How can a binder grip a surface where opposite charges lie close together, beside small polar side chains and a hydrophobic patch? That is the problem posed by this largely helical site on a bacterial transcription regulator, an AsnC/Lrp ligand binding domain-containing protein. All structures and binding effects described here are computed rather than measured, and may be mistaken.

Target sequence: MRAYILINVRPGKVRDVVSFVSGLEGVRHADACWGLPDVFVYVETPDEKKLNELVMENLQKLEGVERTETHIVVE

Starting binder, a nanobody: EVQLVESGGGLVQAGGSLRLSCAASGFPYDDAIMGWYRQAPGKQRVVVASIDEDGGPLYANSVKGRFTISRDNAKNTVYLQMNSLKPEDTAVYYCARDETGGFFTTISWGQGTQVTVSS

Co-folded model of the target and the binder:
Amino acid sequence: MRAYILINVRPGKVRDVVSFVSGLEGVRHADACWGLPDVFVYVETPDEKKLNELVMENLQKLEGVERTETHIVVE
Amino acid sequence: EVQLVESGGGLVQAGGSLRLSCAASGFPYDDAIMGWYRQAPGKQRVVVASIDEDGGPLYANSVKGRFTISRDNAKNTVYLQMNSLKPEDTAVYYCARDETGGFFTTISWGQGTQVTVSS
Repeated sequence: MRAYILINVRPGKVRDVVSFVSGLEGVRHADACWGLPDVFVYVETPDEKKLNELVMENLQKLEGVERTETHIVVE
Repeated sequence: EVQLVESGGGLVQAGGSLRLSCAASGFPYDDAIMGWYRQAPGKQRVVVASIDEDGGPLYANSVKGRFTISRDNAKNTVYLQMNSLKPEDTAVYYCARDETGGFFTTISWGQGTQVTVSS
């Protein structure tokens, strides 16, 4: 299962969040970008359960993360 | 020359504690994001904790409440206090430096220190 996760980060925390998220299991790429959202994350997980755990337990609860948007790759 | 030297690993029973240390040299330590990663046998190396230049920590959910990362900029040292250890914490633990601050994730690694938690 492949997804793009768009993350808005508190000002001053973008470096920390990108660095940390890049090291999470299932994350293939994480990049800070000019504009909004602040961070684009590409993930590959075995199934939807693992994707939800990554988003809810590891991204949404991460200090400095204000919101996330999950876009599951179709087909 | 960038050097990251881990110490403090060993064998410990479940429920026990260990404190890892990483002595850093050869780069501007005060500006660096420092971290601890671990690699269990047959698994990828993953982040455990990181600490920014101001001392702001981030933790993987699996270790939150049990592990504490800290830094001593006077000694160019980062620490990982590991409490309530579980067999699943068994891994080689690597000290890490994020060189790019998040634009290109370029990480310098230490040699690693083995942590083994027996049941």

Numbering runs sequentially along each chain, not by an antibody scheme. Each step mutates the current lead, meaning the best binder so far, and is compared with it.

## Step 1: position 52

Q: In the binder's CDR2 loop, Asp52 forms a salt bridge with target Lys13 but lies against the like-charged target Asp16. What does p.Asp52Asn do?

A: It scores above the starting design and becomes the current lead. Asn52 gives up the salt bridge and hydrogen-bonds to target Asp16. Relief from repulsion probably outweighs the lost attraction.

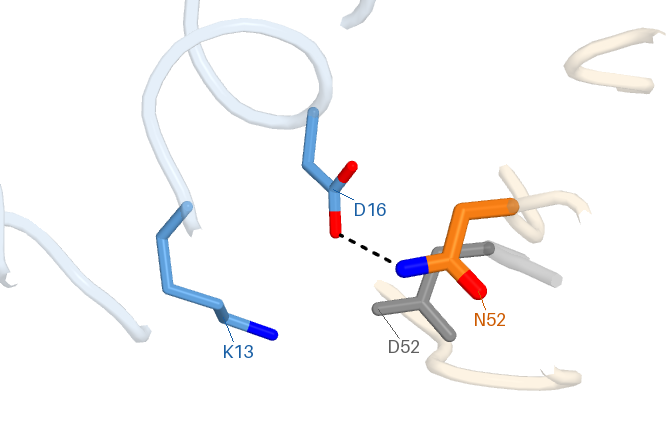
The p.Asp52Asn site, with the old side chain gray, the new one orange, and target Lys13 and Asp16 blue. Only one of the repeated predictions is pictured each time, with dashes for its possible hydrogen bonds; the text goes by what most predictions agree on, which may be fewer bonds.

## Step 2: position 58

Q: Leu58 in CDR2 nestles against target Asp16, Phe20, Leu62 and Glu63. How does p.Leu58Tyr fare?

A: It scores far below the current lead and is dropped. No reliable binding arrangement emerges, so the new contacts are unknown. The ring may be too bulky for this patch.

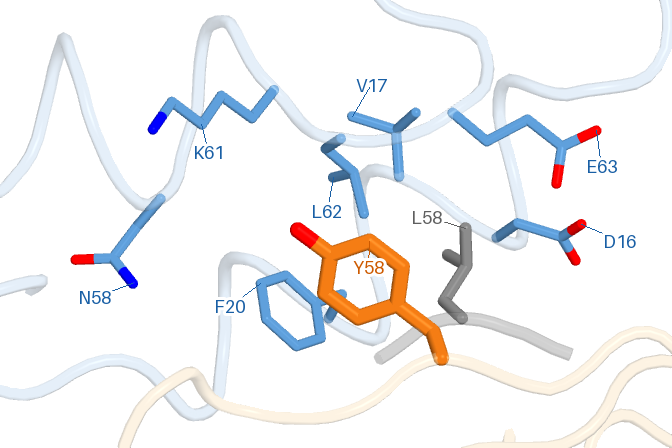
The p.Leu58Tyr site, with target residues including Asp16, Phe20, Leu62 and Glu63.

## Step 3: position 107

Q: Ile107 in CDR3 has no consistent contact with the target. What comes of p.Ile107Arg?

A: The mutation is predicted to be very helpful and is kept. Arg107 hydrogen-bonds to target Ser22 and the backbone of target Ser19, although binder Tyr37 leaves target Gly23. Arginine's long reach and hydrogen-bond donors likely engage polar groups that isoleucine cannot.

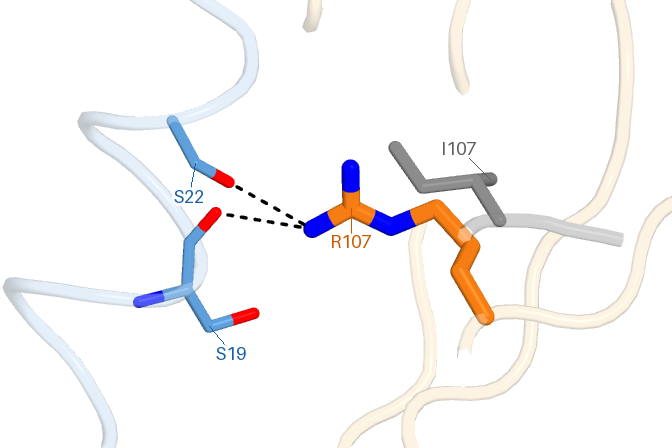
The p.Ile107Arg site beside target Ser19 and Ser22.

## Step 4: positions 53, 59, 100 and 107

Q: Binder Glu53 and Thr100 both bond to target Arg15, binder Tyr59 grazes target Phe20 and Leu62, and binder Arg107 holds the two target serines. What follows from p.Glu53Tyr, p.Tyr59Met, p.Thr100Tyr and p.Arg107Leu together?

A: The variant falls far below the current lead and is discarded. It cannot be placed on the target with confidence. Losing the Arg107 hydrogen bonds is a plausible cause, but no mutation is isolated.

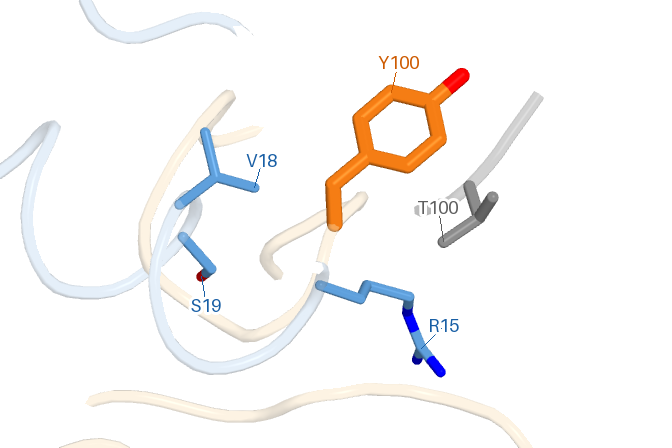
The p.Thr100Tyr site, laid onto the earlier design's pose, with target Arg15, Val18 and Ser19.

## Step 5: position 58

Q: Binder Leu58 lies between the target's hydrophobic Phe20 and Leu62 and acidic Asp16 and Glu63. What is the effect of p.Leu58Asp?

A: It is predicted to be very harmful, so leucine stays. Asp58 touches only target Phe20 and Leu62, and binder Glu53 now sits near the like-charged target Asp16. A carboxylate probably suits neither the greasy patch nor its acidic rim.

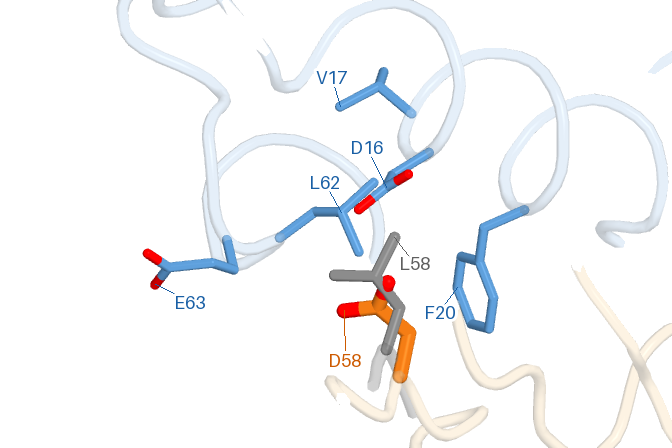
The p.Leu58Asp site with target Asp16, Val17, Phe20, Leu62 and Glu63.

## Step 6: positions 50, 53, 58 and 98

Q: In the binder, Ser50 brushes target Phe20, Glu53 pairs with target Arg15, Leu58 covers the hydrophobic patch, and Asp98 hydrogen-bonds to target Ser19. How do p.Ser50Asp, p.Glu53Asp, p.Leu58Pro and p.Asp98Ser perform?

A: Together they score far below the current lead and are not kept. The model finds no dependable pose. Removing Leu58 is a suspect, given the single mutations there, though the others may contribute.

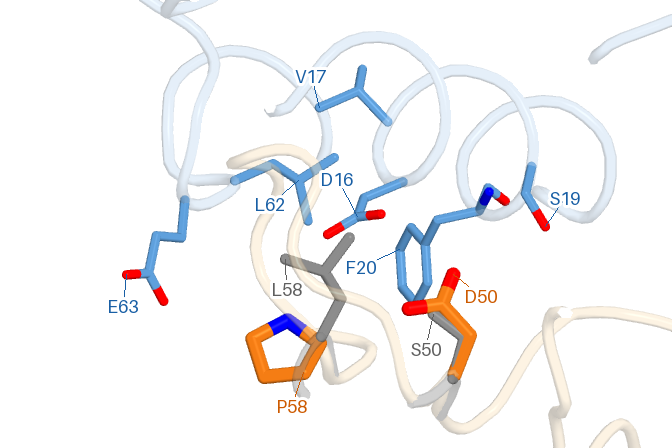
The p.Leu58Pro and p.Ser50Asp sites, laid onto the earlier design's pose, with target residues including Asp16, Phe20 and Leu62.

## Step 7: position 31

Q: Asp31 in CDR1 meets target Arg15 through a salt bridge and a backbone hydrogen bond. Does p.Asp31Glu change anything?

A: It scores about level with the current lead, which stands. Glu31 keeps only the backbone bond, suggesting that this salt bridge contributes little.

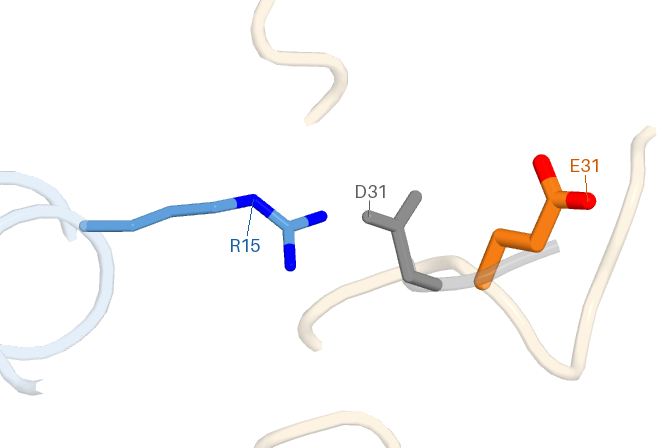
The p.Asp31Glu site next to target Arg15.

## Step 8: positions 54, 56, 100 and 105

Q: Binder Asp54, Gly56 and Thr105 lack stable target contacts, while Thr100 touches and hydrogen-bonds to target Arg15. What happens with p.Asp54Tyr, p.Gly56Asp, p.Thr100Phe and p.Thr105Met?

A: The combination scores above the current lead, and all four are carried forward. Asp56 forms a salt bridge with target Lys13, despite lying near target Asp16. Phe100 rests on target Arg15 and Met105 on target Ser19. Tyr54 finds no steady partner, and binder Glu53 loses its salt bridge. The new charge pair and added packing may both help, but their shares cannot be separated.

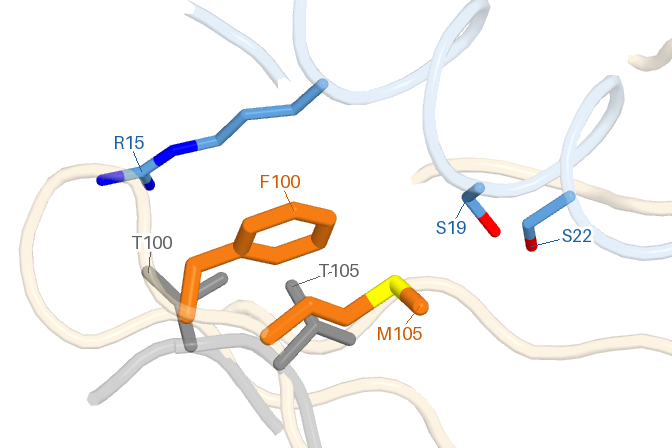
The p.Thr100Phe and p.Thr105Met sites with target Arg15, Ser19 and Ser22.

## Step 9: positions 31, 52, 59 and 100

Q: In the binder, Asp31 and Phe100 contact target Arg15, Asn52 bonds to target Asp16, and Tyr59 skims target Phe20. Where do p.Asp31Ser, p.Asn52Phe, p.Tyr59Ala and p.Phe100Asn leave the design?

A: Far below the current lead, which is retained. Ser31 and Asn100 hardly reach target Arg15, Phe52 touches target Asp16 without a hydrogen bond, and binder Asp56 loses target Lys13. Weaker engagement of this charged cluster probably outweighs the contacts gained elsewhere, though no single mutation can be blamed.

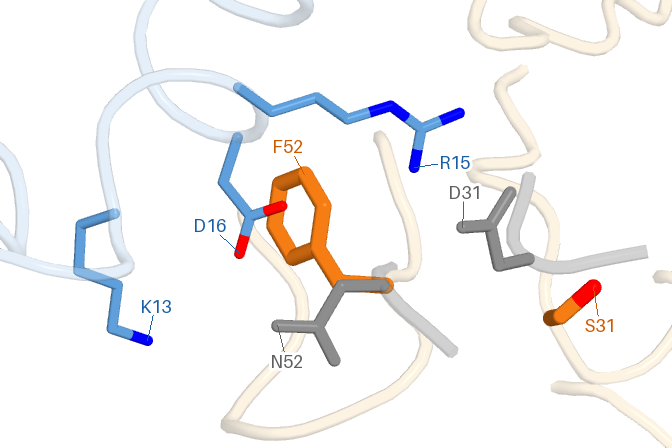
The p.Asn52Phe and p.Asp31Ser sites with target Lys13, Arg15 and Asp16.

## Step 10: position 103

Q: Phe103 in CDR3 leans on target Ala32 and Trp34. How does p.Phe103Leu compare?

A: It is predicted to be harmless but brings no gain, so it is not adopted. Leu103 touches the same residues plus target Cys33, while binder Asp31 loses its salt bridge. An aromatic ring seems unnecessary here.

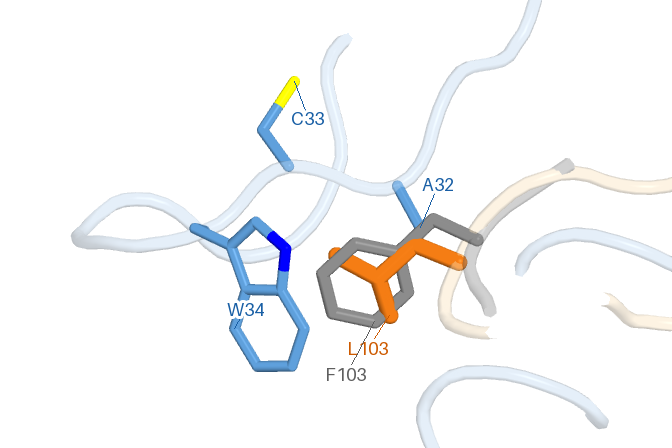
The p.Phe103Leu site with target Ala32, Cys33 and Trp34.

## Step 11: position 28

Q: Pro28 in CDR1 makes no lasting target contact. What does p.Pro28Ile bring?

A: The variant scores about the same, and proline stays. Ile28 has no steady contact either, which probably explains the indifference.

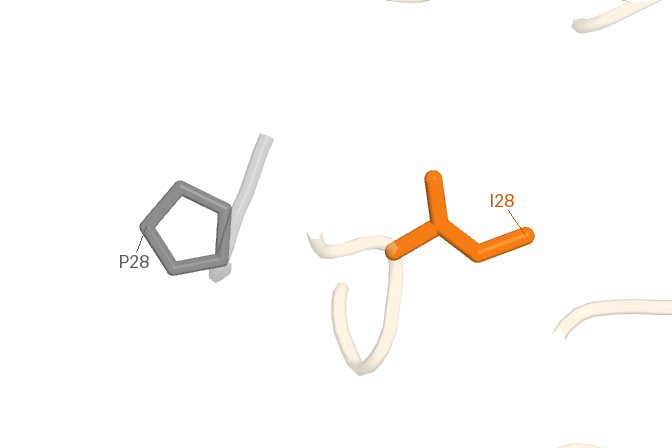
The p.Pro28Ile site, with the old binder laid onto the new pose and no target residue near enough to draw.

## Step 12: position 30

Q: Asp30 in CDR1 has no regular partner on the target. What is predicted for p.Asp30Asn?

A: It appears harmless, and the current lead is unchanged. Asn30 remains unengaged, though binder Gln44 now touches target Glu25. The charge at position 30 seems to matter little.

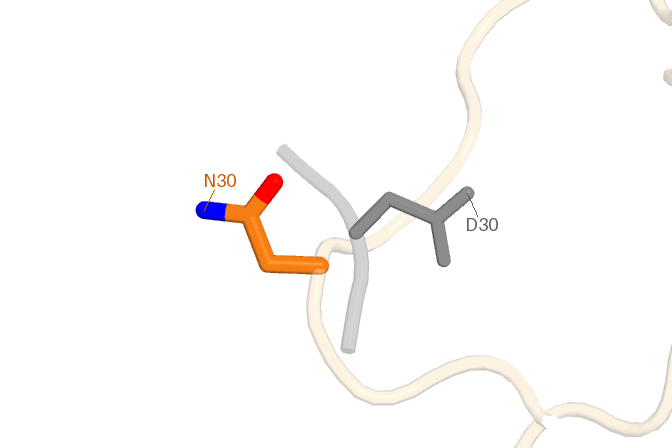
The p.Asp30Asn site, with no target residue close enough to show.

## Step 13: positions 98, 101, 103 and 107

Q: Within CDR3, Asp98 bonds to target Ser19, Gly101 has no steady partner, Phe103 contacts target Ala32 and Trp34, and Arg107 bonds to target Ser19 and Ser22. What results from p.Asp98Ser, p.Gly101Asp, p.Phe103Leu and p.Arg107Phe?

A: The set is predicted to be harmful and is dropped. Ser98 preserves its hydrogen bond, Asp101 and Leu103 make no stable contact, and Phe107 merely lies against target Ser22. Losing arginine's hydrogen bonds may be part of the cost.

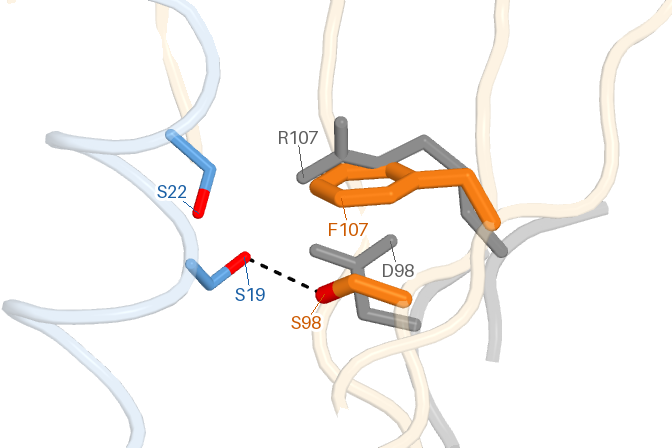
The p.Arg107Phe and p.Asp98Ser sites with target Ser19 and Ser22.

## Step 14: position 52

Q: Binder Asn52 sits against target Asp16 and hydrogen-bonds to it. How does p.Asn52Tyr score?

A: Far below the current lead, so asparagine remains. Tyr52 only grazes target Arg15 and Asp16, and binder Asp56 loses its salt bridge to target Lys13. The large ring may displace this part of CDR2, as that bridge also disappears in the Phe52 variant.

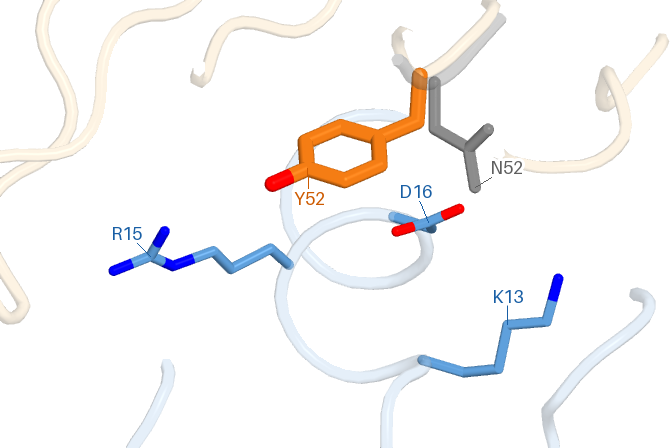
The p.Asn52Tyr site with target Lys13, Arg15 and Asp16.

## Step 15: position 107

Q: Binder Arg107 hydrogen-bonds to target Ser22 and the backbone of target Ser19. What does p.Arg107Asn do?

A: It scores below the current lead and is set aside. Asn107 makes no steady contact, binder Phe103 loses target Trp34, and the bonds around target Arg15 rearrange. Asparagine can donate hydrogen bonds but is probably too short to reach the serines.

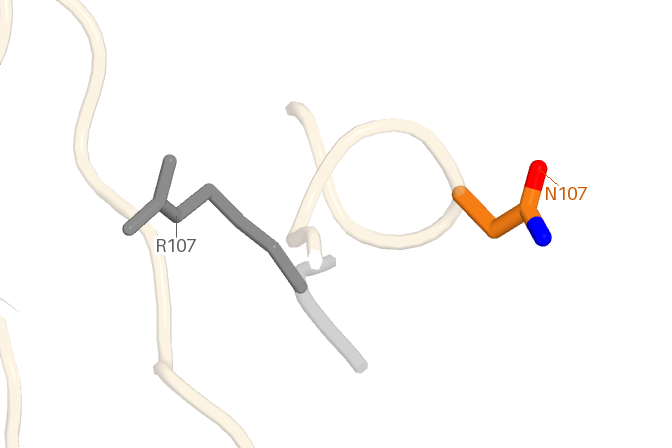
The p.Arg107Asn site, with the old binder laid onto the new pose and no target residue within drawing range.

## Step 16: position 33

Q: Ile33 in CDR1 rests against target Arg15 and Ser19. What follows from p.Ile33Trp?

A: The mutation is predicted to be very harmful and is not kept. Trp33 contacts target Arg15 and Asp16 but not Ser19, and binder Asp31 loses its salt bridge. The indole may be too large to sit where isoleucine does.

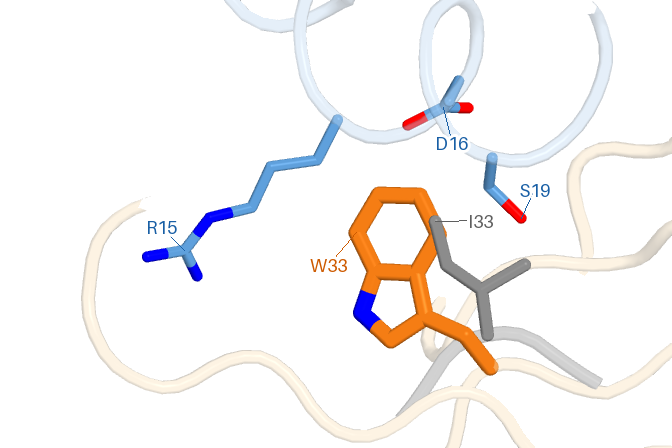
The p.Ile33Trp site with target Arg15, Asp16 and Ser19.

## Step 17: positions 50, 59, 98 and 103

Q: In the binder, Ser50 and Tyr59 brush target Phe20, Asp98 bonds to target Ser19, and Phe103 meets target Ala32 and Trp34. How do p.Ser50Ala, p.Tyr59Phe, p.Asp98Trp and p.Phe103Tyr fare?

A: They score far below the current lead and are discarded. Ala50 and Phe59 stay marginal, and Tyr103 disengages. Trp98 covers target Ser19 and bonds to its backbone, while binder Ile33 and Arg107 lose their contacts with that serine. Crowding by tryptophan is plausible, but it is not tested alone.

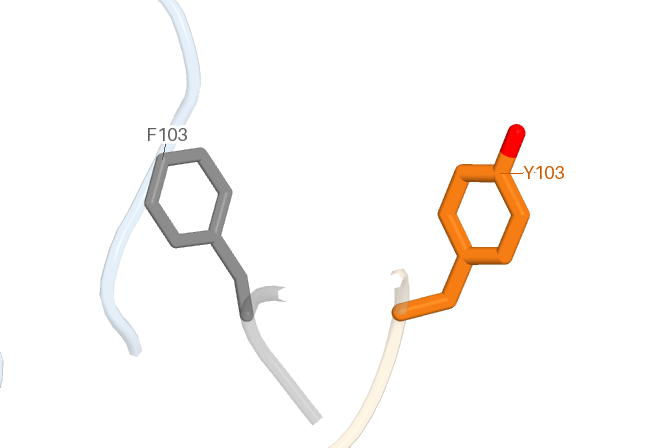
The p.Phe103Tyr site, with the old binder laid onto the new pose and no target residue near enough to draw.

## The resulting design

The best design comes from step 8 and scores far above the start, with a confidently predicted interface. It carries p.Asp52Asn, p.Asp54Tyr, p.Gly56Asp, p.Thr100Phe, p.Thr105Met and p.Ile107Arg.

Final sequence: EVQLVESGGGLVQAGGSLRLSCAASGFPYDDAIMGWYRQAPGKQRVVVASINEYGDPLYANSVKGRFTISRDNAKNTVYLQMNSLKPEDTAVYYCARDEFGGFFMTRSWGQGTQVTVSS

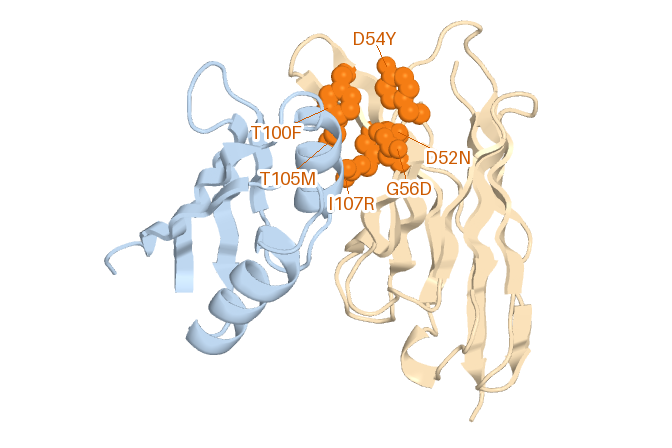
The whole final complex, with the target pale blue, the binder pale orange and the mutated side chains as orange spheres.

## What this target wants

The predictions most clearly favor a compact, neutral hydrogen-bond donor at binder position 52, facing target Asp16, and a long donor, arginine, at 107, reaching target Ser19 and Ser22. They also favor medium-sized aliphatic side chains in the binder: Leu58 on target Phe20 and Leu62, and Ile33 on target Arg15 and Ser19.

Binder Asp56 near target Lys13, Phe100 on target Arg15 and Met105 on target Ser19 are supported only as a group, together with Tyr54. Framework Val46, Val47 and Asn61 also make contacts but are never varied. Binder positions 28, 30, 31 and 103 each tolerate the single mutation tried.

The predictions argue against bulky aromatics at binder positions 33, 52 and 58, an acid at 52 or 58, and a short or hydrophobic side chain at 107.